A nanobody against the KH domain of ribosomal protein uS3

The starting design is a nanobody that lays its CDR2 along the edge of a beta sheet in the type-2 KH domain of small ribosomal subunit protein uS3 from Rubrobacter xylanophilus. All structures and binding outcomes here come from computation, not from measurement.

Target sequence: IREHIERKLARAGIAEIEIKKAAEQGEVVVDIHTARPGIVIGKGGSEVDALRRDLERLTSKKVQVNVREVS

Starting nanobody: QVQLVESGGGSVQAGGSLRLSCAASGSPLSDYAVGWFRQAPGKEREGVAALRATRSLNYYANSVKGRFTVSLDNAKNTVYLQMNSLKPEDTALYYCAAVLGDDGKIIKPEDYDYWGQGTQVTVSA

In silico complex, binder last:
């Protein structure tokens, strides 16, 4: 999962990625730390939504994405 | 098409917590990007956090560094900003904003069409 995210985001600039599981609900939480949140998110959230859907296919779980800006 | 009313502001000591509410009427907030913004005296309005519920997306600005959480309660048509570990530099007038459509980004205040009147948060040392 991590390597897939890193490949997908390579064009969007530098990002640090943390993956957390909420075992009680079967949800995967992905924290994306980026200096370029606008590129990661895309217009209206379209770019990050495409990533979320890819991750849901890969994990067979619901995915919540948090984009966290870093300096 | 949507009207926003913020509440939950007030005064707290540093290290304290507050939960802001942004109640909406007219349209379901689940159809919108919803953002929290703040403006301190003498400063420009800055983004704090945002969400777009239908995309399972949250955004958080660097300045809040994991201290704030944004969420939507669909049943109450209300977006919350949970603010923990508050610092004096969090003192500001906090605004809720919303935008429909996908032609803008959800980070900057100029991307938002609908605004509340704001709620004051004051954090003392």
């Amino acid at each position: 999962i991590r390597e897939h995210i890193e490949r997908k985001l390579a064009r969007a600039g530098i990002a640090e990625i943390e993956i957390k599981k909420a075992a009680e609900q079967g949800e995967v939480v992905v924290d994306i730390h980026t200096a370029r949140p606008g590129i990661v998110i895309g217009k209206g959230g379209s770019e990050v939504d495409a990533l979320r859907r890819d991750l849901e296919r890969l994990t067979s779980k619901k995915v919540q994405v948090n984009v966290r800006e870093v300096s | 098409q949507v009207q926003l009313v913020e509440s939950g502001g007030g005064s707290v000591q540093a290290g304290g917590s507050l939960r802001l509410s942004c109640a909406a009427s007219g349209s379901p907030l689940s159809d919108y990007a919803v953002g929290w913004f703040r403006q301190a005296p003498g400063k420009e309005r800055e983004g704090v956090a945002a969400l777009r519920a239908t995309r399972s997306l949250n955004y958080y600005a660097n300045s809040v560094k994991g201290r704030f959480t944004v969420s939507l309660d669909n049943a109450k048509n209300t977006v919350y900003l949970q603010m923990n570990s508050l610092k004096p530099e969090d003192t500001a007038l906090y605004y809720c904003a919303a935008v429909l459509g996908d032609d803008g980004k959800i980070i900057k205040p100029e991307d938002y069409d609908y605004w509340g009147q704001g709620t004051q948060v004051t954090v003392s040392a």

Numbering runs sequentially along each chain, without an antibody scheme. The binder's S56, N58 and framework Y60 pair backbone to backbone with the target's V65, V67 and E69. Its L57 and Y59 cover a hydrophobic helical patch formed by the target's P37, I41 and V48, while its R55 makes a salt bridge with the target's D49. From CDR3, I106 and I107 reach the same patch, and G104 meets the target's glycine-rich loop at G44.

Each candidate is compared with its parent, the best design so far. Changes are always in the binder, and the residues they contact are the target's.

The first candidate carries S56D and Y59G. S56 lies against Q64 and pairs with V65, while Y59 covers P37 and I41 and hydrogen-bonds to E69. Predicted affinity drops sharply, and no reliable pose emerges. Glycine removes the whole ring from the hydrophobic patch, a plausible cause, though the new charge at 56 may contribute.

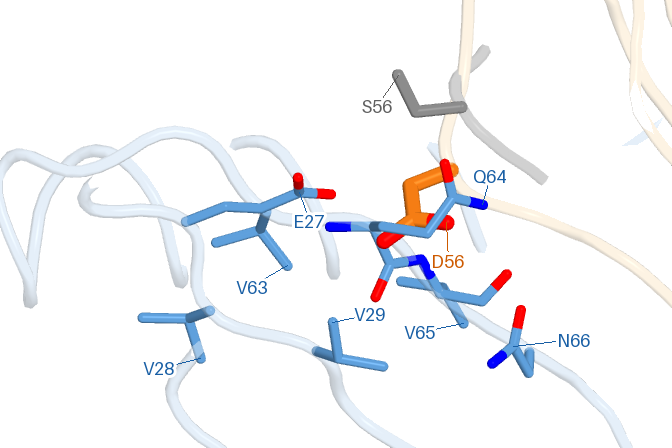
S56D on the parent's pose near target Q64, V65 and N66, with the old side chain gray, the new one orange and target residues blue, as in all the close-ups. These views use one predicted model apiece and draw its polar contacts as dashes; only those that persist from model to model count as bonds in the text.

Next come R55Y and L57P. R55 supplies the salt bridge to D49, and L57 rests on I41 and V48. The pair is computed to be strongly affinity-reducing, with no convincing placement on the target. Tyrosine cannot replace the charge, and proline probably distorts the segment that pairs with the sheet.

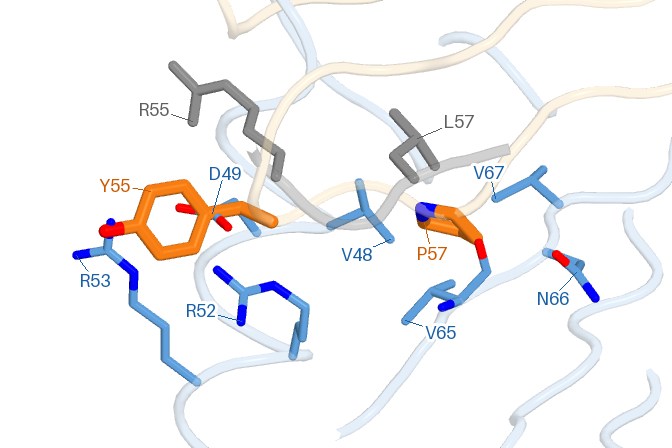
R55Y and L57P on the parent's pose, near target V48, D49, R52 and V65.

R52K changes a binder arginine that only grazes G44, and L57R replaces the leucine on I41 and V48. This candidate is expected to bind far more loosely, and its position is uncertain. Burying a charge against those aliphatic side chains seems the likelier problem.

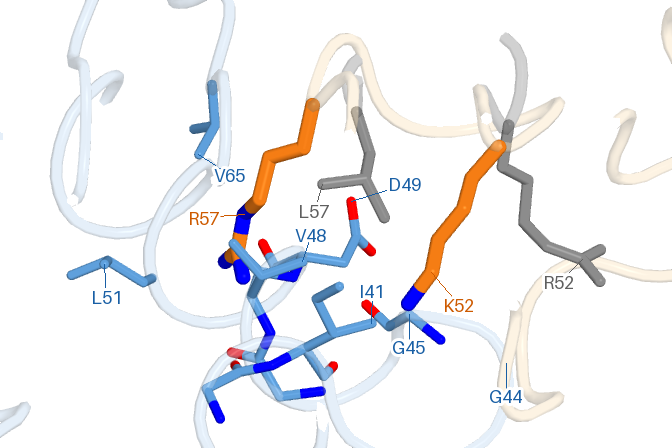
L57R and R52K on the parent's pose, near target I41, G44 and V48.

N58A is paired with I107L. Besides its strand pairing, N58 packs against N66 and hydrogen-bonds to it, while I107 touches P37. In predicted binding this is a long step backward, leaving no dependable pose. Alanine can still pair through its backbone, so the cost may lie in the missing amide or in leucine's different branching.

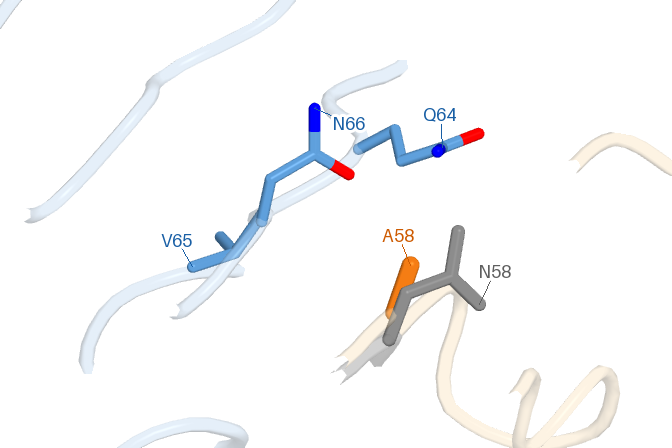
N58A beside target Q64, V65 and N66.

The next candidate combines T54D, at the fringe of the site near the target's R52, with Y59I, at the tyrosine spanning P37, I41 and E69. Modelled affinity falls steeply, and the complex is poorly defined. Isoleucine is hydrophobic but lacks tyrosine's reach and hydroxyl, which may outweigh any attraction between the aspartate and that arginine.

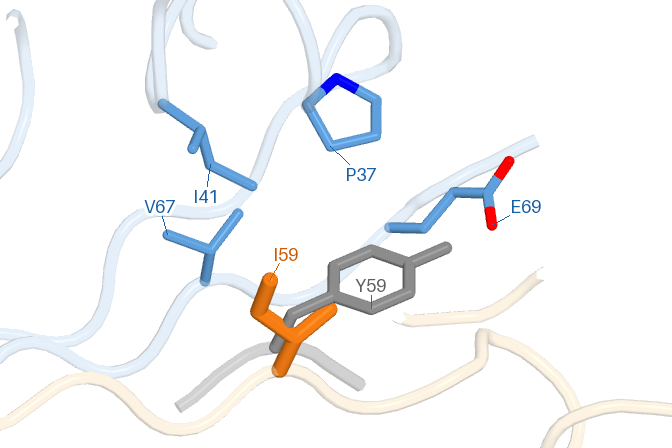
Y59I with target P37, I41, V67 and E69.

S56R and N58D alter the strand-pairing residues that face Q64 and N66. Together they are predicted to reduce affinity greatly, with no trustworthy arrangement of the chains. Arginine may crowd position 56, and aspartate keeps asparagine's shape but loses its side-chain hydrogen-bond donor.

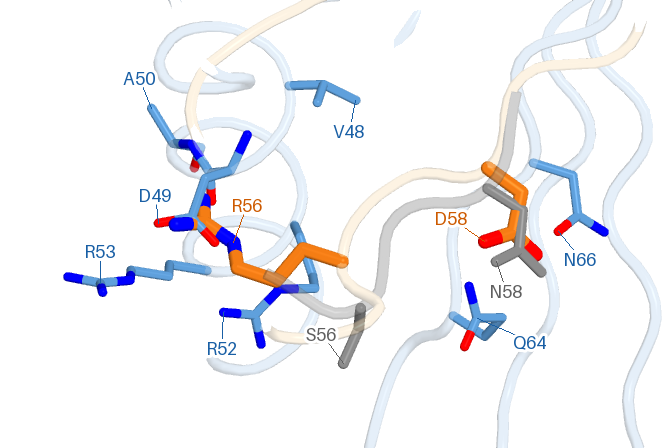
S56R and N58D on the parent's pose, near target R52, Q64 and N66.

S56Y and L57Y put rings in place of the serine by Q64 and the leucine on I41 and V48. The binder is expected to hold more loosely, though the drop is milder than the preceding ones. Again the pose is unresolved. Adjacent tyrosines may be too bulky where the backbones must approach closely.

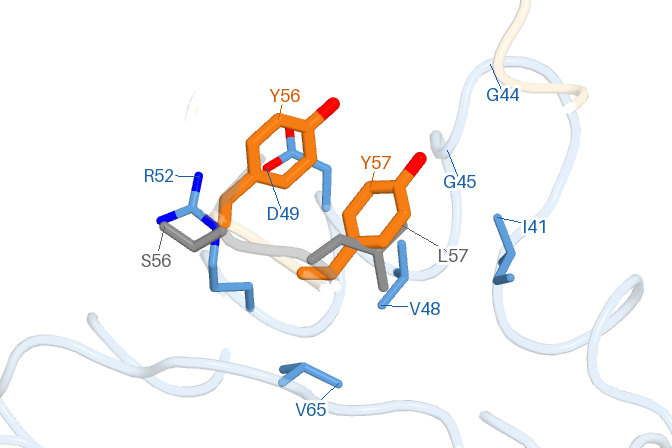
L57Y and S56Y near target I41, V48 and V65.

R52K returns with G104P. The binder's R52 brushes G44, and G104 makes a backbone hydrogen bond with that same glycine. Computed binding takes a step back. K52 has no consistent contact, P104 leans on G44 and G45 without the hydrogen bond, and I107 leaves P37. Proline has no amide hydrogen and restricts the backbone, so it may reshape CDR3.

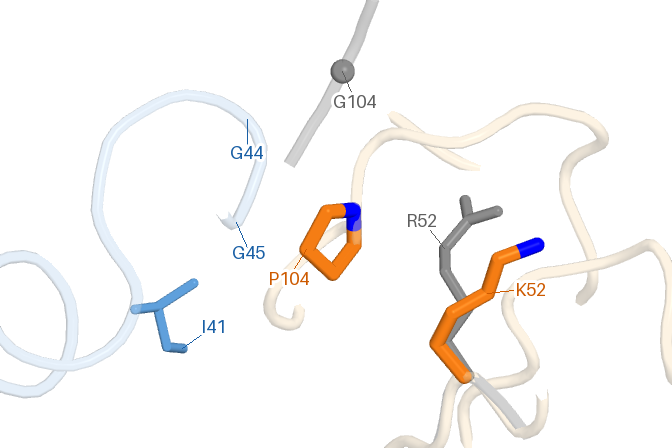
G104P and R52K by target I41, G44 and G45, with the parent laid onto the new pose.

S56G removes the side chain lying against Q64, and K105H replaces a CDR3 lysine with no lasting target contact. Predicted affinity rises, and this candidate becomes the parent. G56 keeps the backbone bonds to Q64 and V65, while H105 settles against G38, G42 and K43. The binder's L57 also reaches V67, and its N62 gains a backbone hydrogen bond to E69. Glycine may let the strand seat better, and histidine can lie on exposed backbone without bringing a full positive charge toward K43. Their separate contributions are unknown.

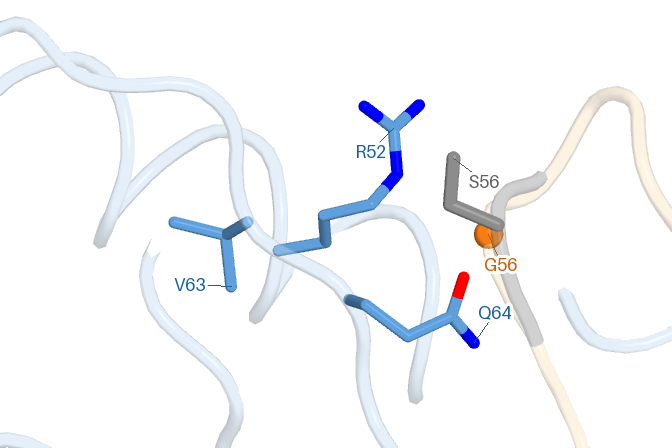
S56G near target R52, V63 and Q64.

On this parent come T54S and I106F. T54 only skims the target's D49 and R52, and I106 by now has no persistent contact. The pair is computed to be affinity-enhancing and is carried forward. S54 stays peripheral, while F106 lies on G44. The binder's R52 loses a hydrogen bond to the G44 backbone, and R55 stops packing there. A flat ring suits the exposed backbone of a glycine and may repay those losses, although the serine could also matter.

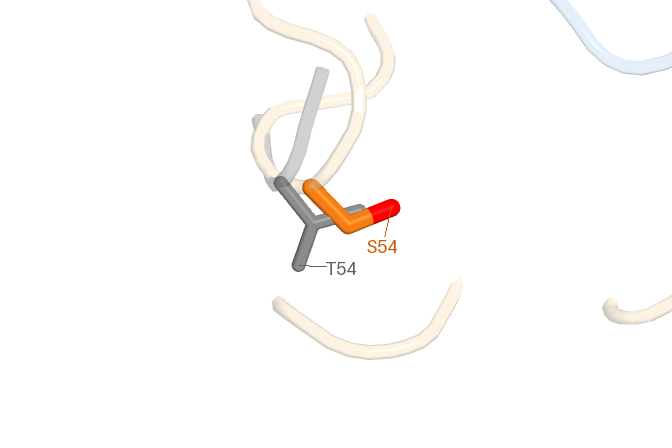
T54S, with no target residue close enough to be drawn.

R52N and G104H replace the binder arginine that grazes G44 and the glycine that hydrogen-bonds to it. The model expects much looser binding. N52 makes no stable contact, and H104 presses on I41, G44 and G45 without the backbone bond. The binder also loses Y59's packing on I41, N62's hydrogen bond to E69 and a backbone bond from D102 to G44. As with proline, a side chain at 104 appears to gain local contact at the expense of the wider fit.

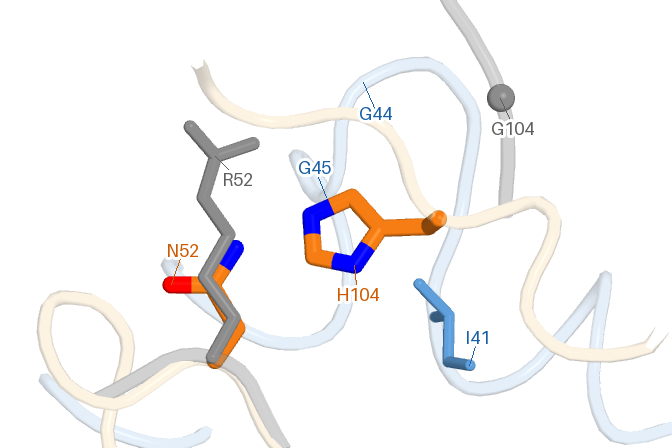
G104H and R52N by target I41, G44 and G45, with the parent laid onto the new pose.

R52N, at the edge of G44, is then combined with L57E, at the leucine now covering I41, V48 and V67. Predicted binding is a major step down, without a credible pose. Glutamate would bury a charge much as arginine would, consistent with a hydrophobic site that suits leucine's size and shape.

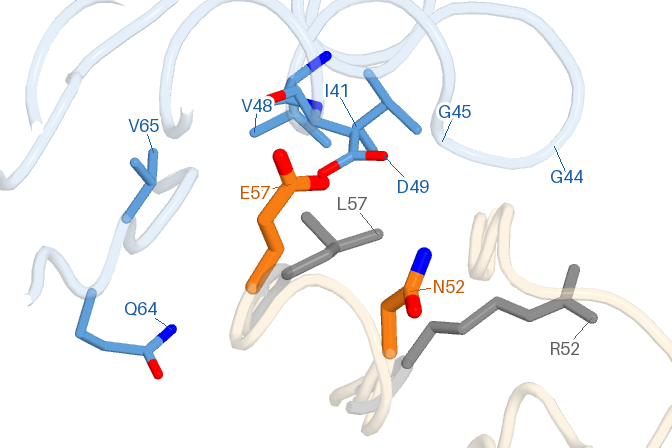
L57E and R52N on the parent's pose, near target I41, G44, V48 and D49.

Y59L and H105Y follow. Y59 now touches V67 as well as P37, I41 and E69, and H105 rests on G38 and G42. Computed affinity goes far down, and the binder finds no settled position. Leucine, like isoleucine, loses the ring and the bond to E69, so this says little about tyrosine at 105.

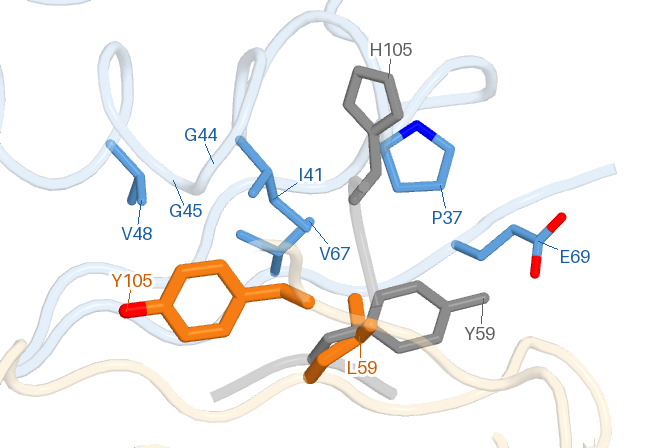
Y59L and H105Y with target P37, I41, V67 and E69.

D102Q and F106H change residues that both lie against G44, D102 also bonding to it through the backbone. The combination is predicted to weaken binding severely and yields no clear pose. Histidine offers a smaller, more polar face than phenylalanine, and aspartate may help shape CDR3, but the contacts cannot distinguish these explanations.

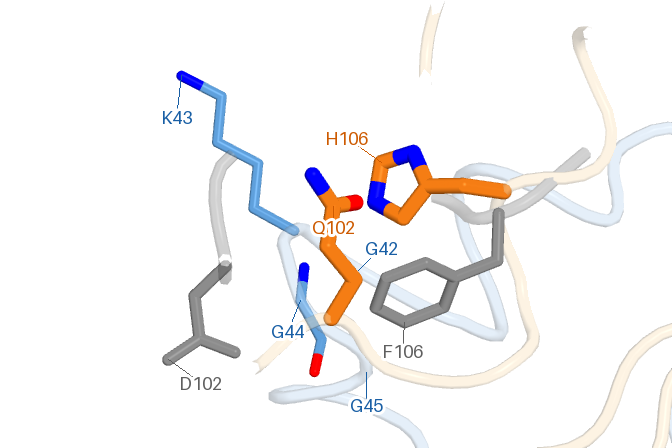
F106H and D102Q on the parent's pose, beside target G42, K43, G44 and G45.

R52S shortens the binder arginine near G44, and I107L alters the isoleucine now on P37 and I41. Binding is expected to be far looser, with no well-supported pose. The contacts hardly explain so large a loss. The arginine may support the binder's own loops, or position 107 may need isoleucine's branching.

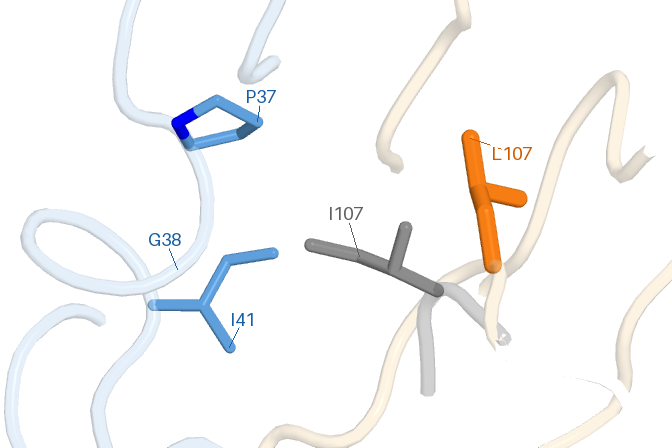
I107L on the parent's pose, with target P37, G38 and I41.

Y59L is also tried with G104Q, changing the tyrosine on the hydrophobic patch and the glycine bonded to G44. In predicted binding this is a large retreat from the parent, and the pose is indeterminate. Either change could be responsible, since every replacement at these positions has appeared in a poorer candidate.

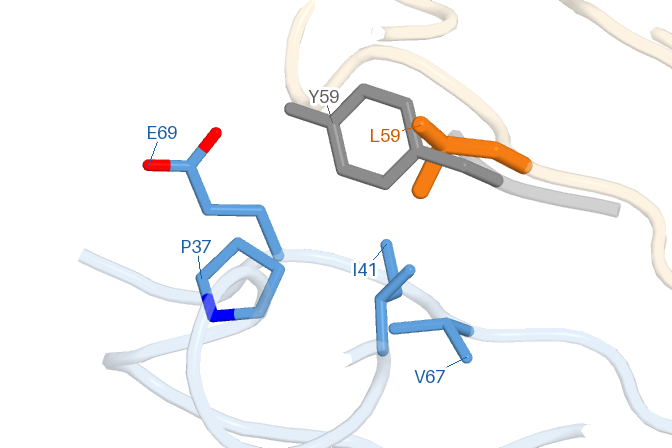
Y59L with target P37, I41, V67 and E69.

The best design overall carries T54S, S56G, K105H and I106F. It is predicted to bind far better than the start, with moderate confidence in the modelled interface.

Final nanobody: QVQLVESGGGSVQAGGSLRLSCAASGSPLSDYAVGWFRQAPGKEREGVAALRASRGLNYYANSVKGRFTVSLDNAKNTVYLQMNSLKPEDTALYYCAAVLGDDGHFIKPEDYDYWGQGTQVTVSA

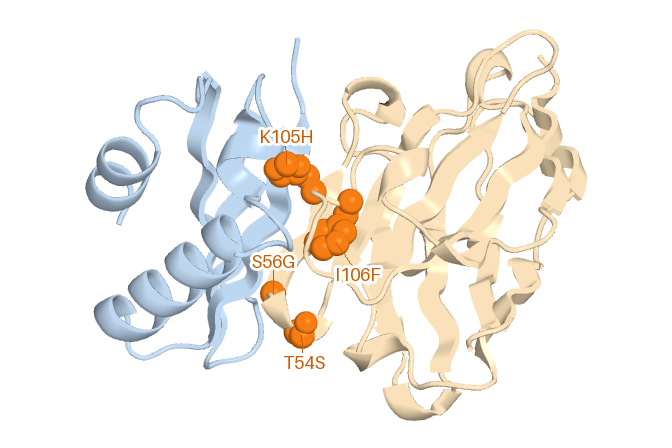
The final complex, with the target pale blue, the binder pale orange and side chains that differ from the start as orange spheres.

Because the changes come in pairs, preferences at single positions remain inferences. The predictions favor a binder that extends the target's sheet through N58 and Y60, with the N58 amide on N66 and N62 against E69 and V70. They favor glycine at 56, leucine at 57 on I41, V48 and V67, and tyrosine at 59 to cover P37 and I41 while bonding to E69. The binder's R55 supplies the charge for the target's D49, and its I107 adds aliphatic cover on P37 and I41.

Along the target's glycine-rich loop, the predictions favor backbone bonds to G44 from the binder's D102 and G104, with flat rings alongside, histidine at 105 and phenylalanine at 106. They argue against bulk or charge at binder position 56, against charge, proline or tyrosine at 57, against losing the ring at 59, and against any side chain at 104. The binder's R52 also seems worth keeping, since every candidate without it is predicted to bind more weakly, however little it touches the target.